Q: The target is a nucleotidyltransferase family protein from Alphaproteobacteria: MSGRAQDQHYRPEFVAALQLFARVSEAMHARGLQRPILVGGAAAELWSNSAVTTGDFDVCTTRQPELEEELQKLGFIRPSGAGAMLKGWVHPQLRLGFEVVAEVPMDGSIAPDRLRLVRPIGETGLFRVICVEDLIADRMGQYASGTAPDRREQARLLLSLHPDADLAYLERRTREESMGDYGVSDITD

The starting minibinder is: MRRASRVRDRVDIPAGAPGRRELIEEVAREIADGRGPAVGGFDSEADAELLERLIAEFEAERR

The predicted pose of the binder on its target:
Amino acid sequence: MSGRAQDQHYRPEFVAALQLFARVSEAMHARGLQRPILVGGAAAELWSNSAVTTGDFDVCTTRQPELEEELQKLGFIRPSGAGAMLKGWVHPQLRLGFEVVAEVPMDGSIAPDRLRLVRPIGETGLFRVICVEDLIADRMGQYASGTAPDRREQARLLLSLHPDADLAYLERRTREESMGDYGVSDITD
Amino acid sequence: MRRASRVRDRVDIPAGAPGRRELIEEVAREIADGRGPAVGGFDSEADAELLERLIAEFEAERR
């Protein structure tokens, strides 16, 4: 019989994007550099099994020039002319964008041991990603700004998909990112 | 045409989890059999490397 109708499945093109990011990350690691960290909407797609989708990968690294070298080796280009409105790198065949958005995630508020390692299957490389608790806190911080009303629903979905989340940590981080305005009860209700 | 469905799309293997090594072996077997997850999450590189090694080992056994 078929499995559950609501089983979350990754979009194949998102898995392909994760595989490319893992190759970039592994190439940096092979050079003795720290692995880059996935944040933002791609982290939301990762932790939601594509229930929340993204068009671009937002990445943190202290080694932006070296990351960009590895992107170029894989066929990414920096758009010019009409396409220059995007600030990142684009893969022309996959229509995948990467942007280095900071050196560290969330202004350095994330402890290094909270970062997770991810390996897309079919690829030998690993990359780092913010944990689901910090991602949810980021979503609630954007919601608190008043300009991103969909972020609270994303936070609710993410939390519902991760019943093992560290709620004490999530409470603290959500309050930190929302200037004290929101906590876990504002996600679950 | 029907295909074997995945057991899971993502597996998460946190450090210190009981049965961690058995889970890694099970997932590697699933992957080698073509029914494994698309994504693996880890707290340690050693566990991710173990998964990679076991996948290769089990794939070689199938040949």

A: All structures and binding outcomes here are computed predictions, not measurements.

Q: With the starting binder as the reference, would Glu45→Lys bind more weakly or more strongly?

A: Far more weakly, by prediction. Glu45, in the binder's second helix, forms a salt bridge with target Arg35 and rests against target Leu117 and Leu126. The candidate has no reliable pose, perhaps because lysine brings positive charge near the arginine.

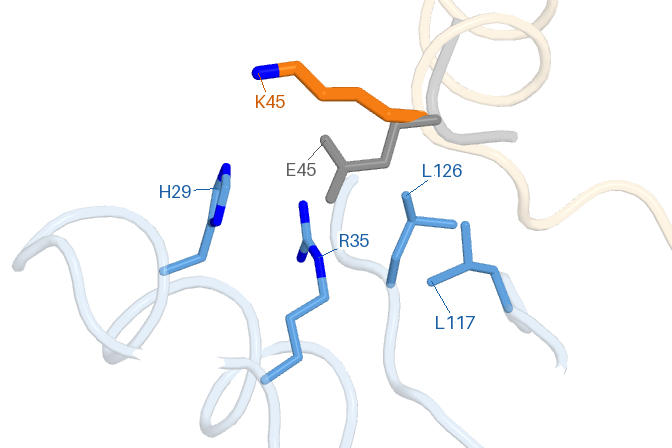
Glu45→Lys overlaid on the reference pose near target Arg35, with the old side chain gray, the new orange and target residues blue. Each close-up shows one of several predicted models, with close polar atoms joined by dashes; the description keeps to bonds found in a majority of the models.

Q: Would Pro14→Ile be a gain or a loss?

A: A large predicted loss, with no dependable pose. This loop proline has no steady target contact, so its rigidity may help shape the binder.

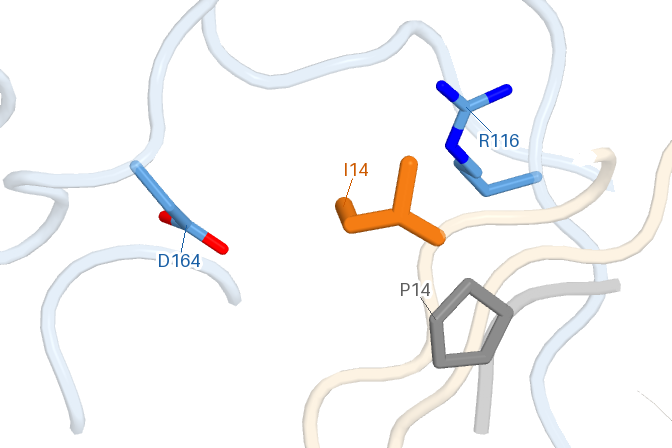
Pro14→Ile, with target Arg116 and Asp164.

Q: What happens to affinity with Glu45→Asp?

A: Predicted affinity falls sharply, and the pose becomes uncertain. Aspartate keeps the charge with a shorter reach, but the contacts do not establish why it costs so much.

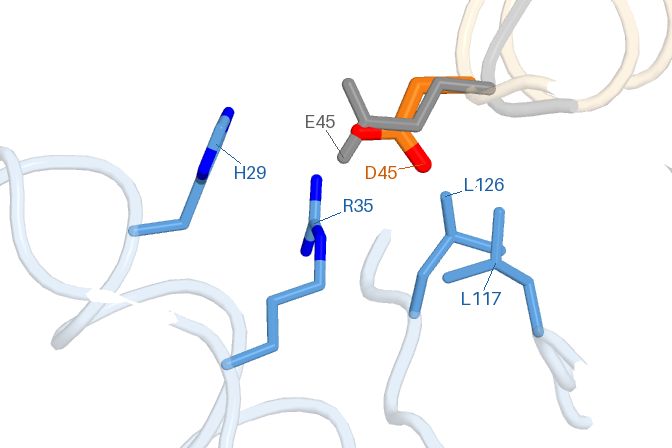
Glu45→Asp overlaid on the reference pose near target Arg35, Leu117 and Leu126.

Q: Does Asp43→Glu improve binding?

A: Yes, predicted binding improves, making this the reference. Both loop residues pack and form a salt bridge with target Arg116, while binder Ala38 loses contact with target Val15. The longer acid may meet the arginine more comfortably.

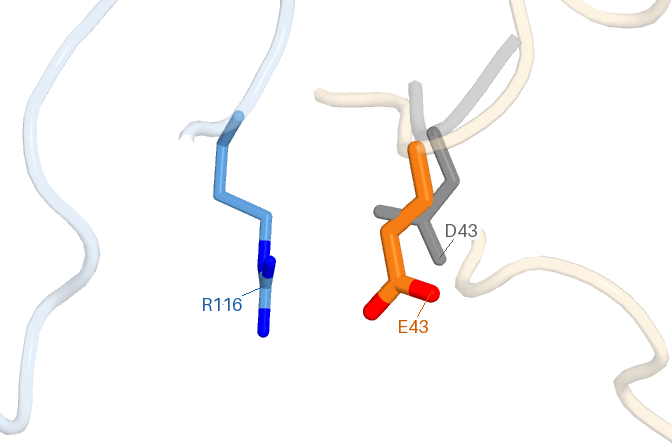
Asp43→Glu beside target Arg116.

Q: Does Glu49→Gln outperform the reference?

A: No, it is predicted to do much worse, with no convincing pose. Glu49, in the second helix, makes no lasting target contact, so the interface does not explain this.

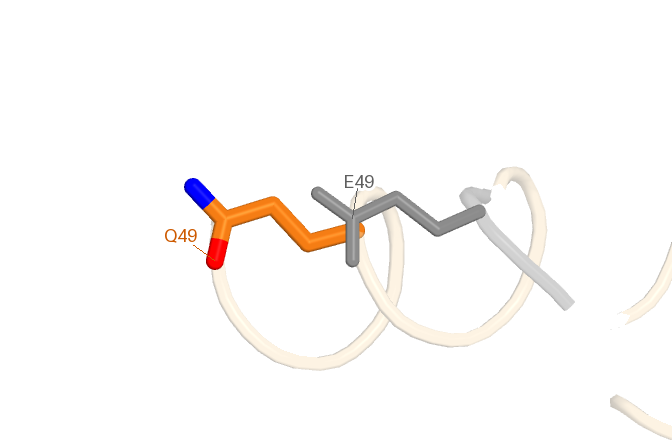
Glu49→Gln, with no target residue close enough to draw.

Q: Would Ser5→Lys with Arg8→Gly bind more weakly or more strongly?

A: More strongly, the prediction says, and both enter the reference. In the first strand, Lys5 forms a salt bridge with target Asp164, where serine had no steady partner. Loop residue Gly8 gives up arginine's packing on target Asp7 and His9 and its hydrogen bond to the latter, while binder Val7 gains a backbone hydrogen bond to target Asn49. Neither replacement can be credited alone.

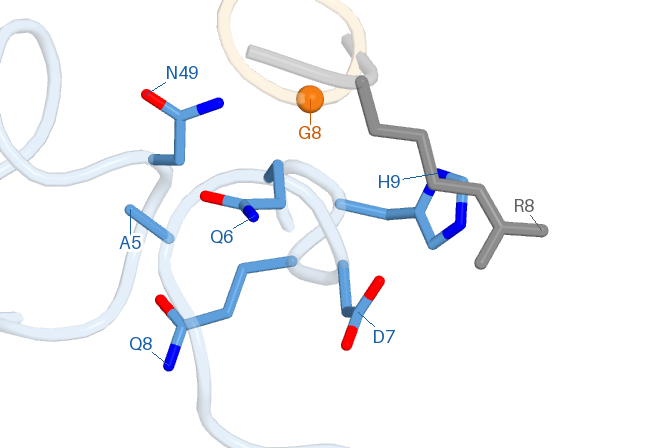
Arg8→Gly near target Asp7, His9 and Asn49.

Q: Is Arg10→Ile with Ala48→Gln a gain or a loss?

A: A heavy predicted loss, leaving no trustworthy pose. Arg10, in the second strand, packs against target Tyr10 and Trp47 and hydrogen-bonds to target Tyr10, Asn49 and the Leu46 backbone. Isoleucine's side chain cannot make such bonds. Glutamine may also crowd the spot where Ala48, in the second helix, meets target Leu126.

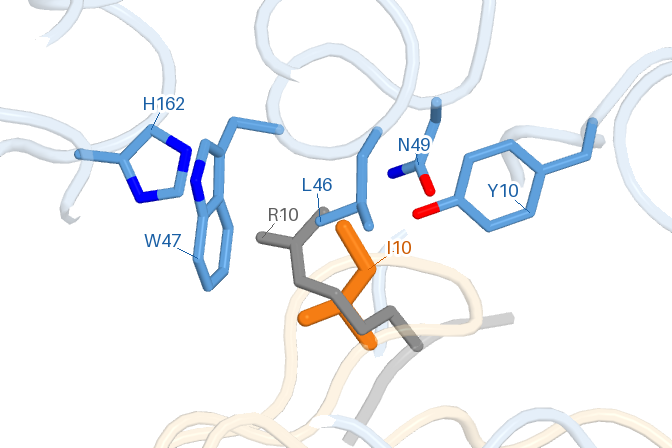
Arg10→Ile near target Tyr10, Leu46, Trp47 and Asn49.

Q: How does affinity respond to Arg10→Lys with Ala48→Arg?

A: Computed affinity drops steeply, again without a reliable pose. Lysine keeps the charge but lacks arginine's flat, multiply bonding tip. Position 48 also grows in both candidates, so either site could be responsible.

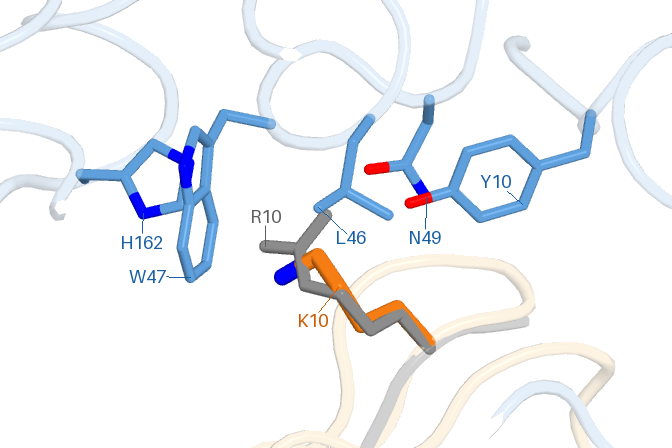
Arg10→Lys near target Tyr10, Leu46, Trp47 and Asn49.

Q: Does Val39→Ala with Glu43→Phe improve binding?

A: No, predicted binding declines greatly. Val39, in the third strand, packs against target Tyr10, whereas alanine only grazes the surrounding hydrophobic patch. Phe43 still touches target Arg116 but cannot form the salt bridge, and binder Ile31 leaves target Ile121. New contacts from binder Arg10 and Ala38 apparently do not compensate.

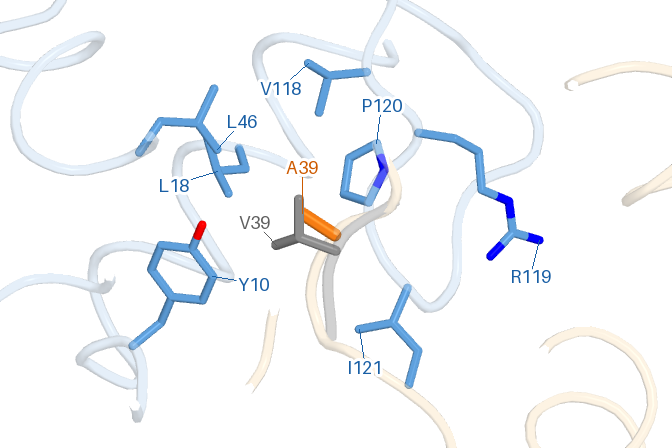
Val39→Ala among target Tyr10, Leu18, Leu46 and Val118.

Q: Does Gly40→Val with Gly41→Val outperform the reference?

A: Yes, in the prediction, and this becomes the reference. In the third strand, Val40 keeps glycine's backbone hydrogen bond with target Arg119 and adds packing on target Ile121. Val41 settles against target Trp47, Arg116 and Val118, where glycine only brushed target Leu117. Binder Arg10 trades its hydrogen bond to target Tyr10 for one to the target's Trp47 backbone. Valines suit strands and bury hydrophobic surface, and both effects may help.

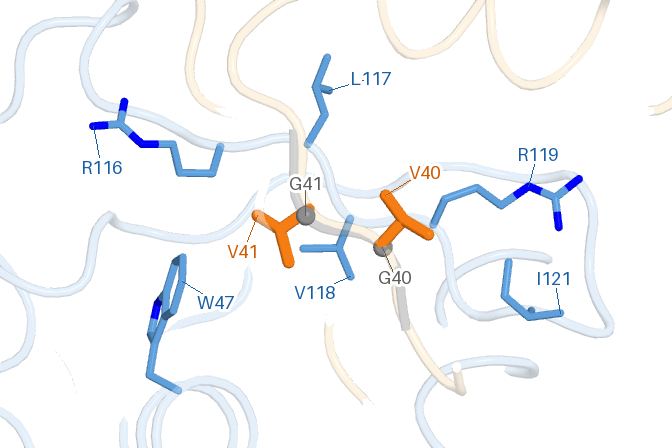
Gly40→Val and Gly41→Val beside target Trp47, Val118 and Ile121.

Q: Would Glu43→Gly with Glu45→Asp bind more weakly or more strongly?

A: Probably neither; the prediction is roughly equal, so the reference stays. The salt bridges to target Arg116 and Arg35 both disappear, though Asp45 still packs on target Leu117. Aspartate's earlier penalty thus depends on context, and the valine-bearing strand may now make these bridges dispensable.

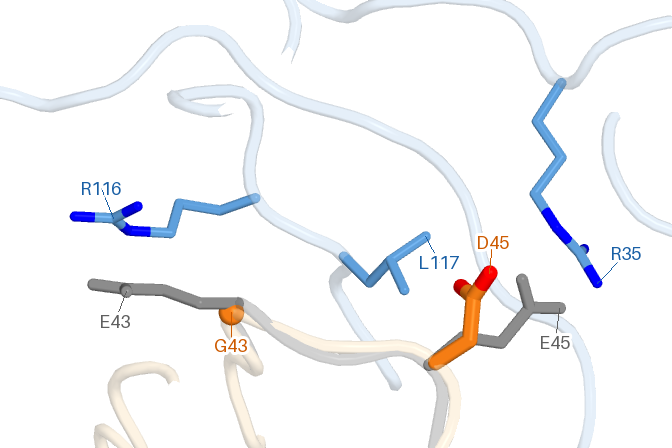
Glu43→Gly and Glu45→Asp near target Arg35, Arg116 and Leu117.

Q: Is Val41→Asn a gain or a loss?

A: Neither, as modelled, and it is not kept. Asparagine holds on to target Trp47 but loses target Arg116 and Val118, while binder Glu52 picks up target Thr124. Position 41 evidently need not be hydrophobic.

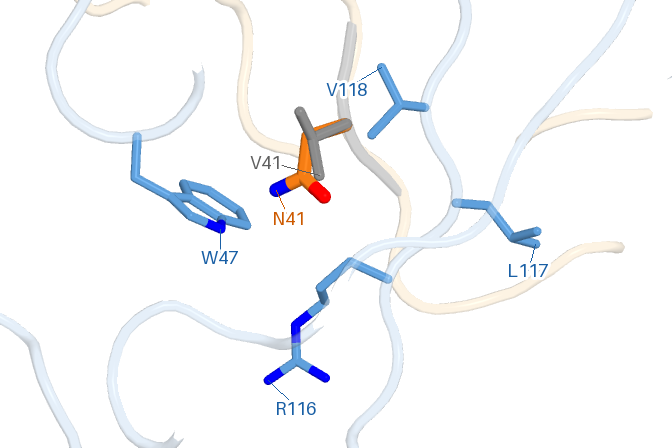
Val41→Asn near target Trp47, Arg116 and Val118.

Q: What happens to affinity with Gly8→Asn and Phe42→Lys?

A: Predicted affinity holds steady, as does the reference. Asn8 adds hydrogen bonds to the backbone of target Ala5 and Gln8, which glycine hardly reached, but binder Asp9 loses its hydrogen bond to target His9. Lys42 retains phenylalanine's bond with target Leu117, which runs between backbones and needs no particular side chain.

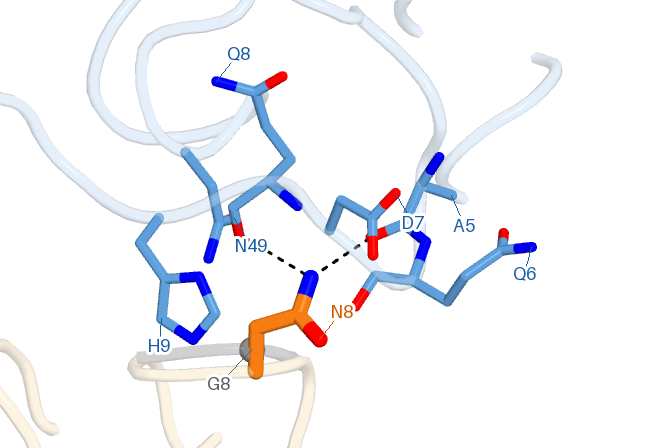
Gly8→Asn near target Ala5, Gln8 and His9.

Q: Does Arg35→Pro with Ser44→Asp in the binder improve binding?

A: No, predicted binding is on a par, and neither is carried forward. Both occupy peripheral loop sites: Pro35 skims target Ile121, where arginine had no steady contact, and Asp44, like serine, scarcely touches target Leu117.

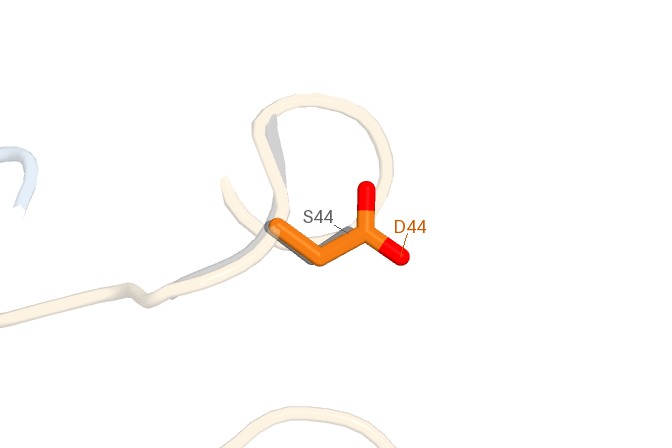
Ser44→Asp, with no target residue near enough to show.

Q: Does Ala38→Phe with Glu45→Val outperform the reference?

A: No, they are predicted to perform alike, so the reference stands. Loop residue Phe38 keeps alanine's backbone bond with target Ile121 and adds packing there and on target Val15. Val45 still touches target Leu117 but gives up the salt bridge to target Arg35. These changes may offset each other, or each may matter little.

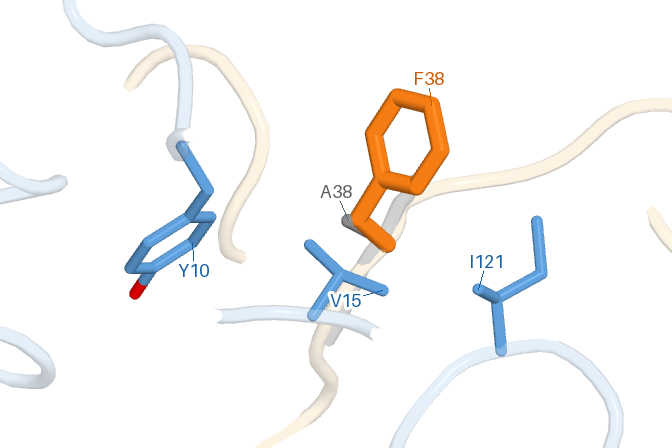
Ala38→Phe near target Tyr10, Val15 and Ile121.

Q: Which design is best overall?

A: The one carrying Ser5→Lys, Arg8→Gly, Gly40→Val, Gly41→Val and Asp43→Glu, with a confidently modelled interface and far better predicted binding than the start: MRRAKRVGDRVDIPAGAPGRRELIEEVAREIADGRGPAVVVFESEADAELLERLIAEFEAERR

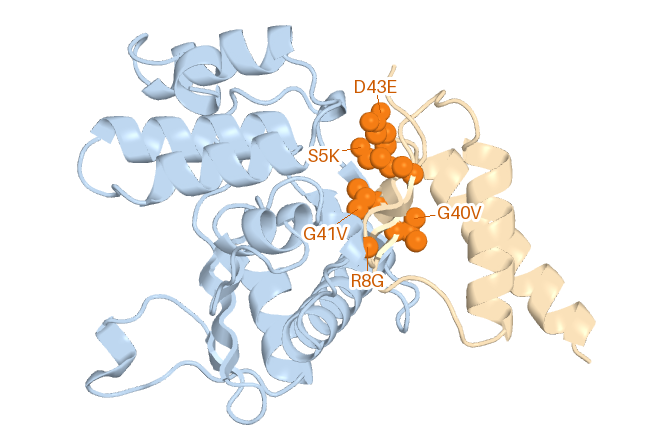
The final complex, with the target pale blue, the binder pale orange and changed side chains as orange spheres.

Q: What does this target want from a binder?

A: The predictions favor a strand and adjoining loop whose backbone, at binder positions 38, 40 and 42, pairs with target Ile121, Arg119 and Leu117. Valines at 39 and 40 cover target Tyr10 and Ile121, while 41 accepts valine or asparagine against target Trp47. They also favor binder Arg10 reaching target Leu46, Trp47 and Asn49, a small residue at 48 against target Leu126, and Lys5 facing target Asp164, though these three were only changed alongside other positions.

Glutamates at binder positions 43 and 45 suit target Arg116 and Arg35, but appear replaceable once the strand carries its added valines. The predictions disfavor lysine at 45, alanine at 39 combined with phenylalanine at 43, and the replacements tried at binder Pro14 and Glu49, even though neither of those two steadily touches the target.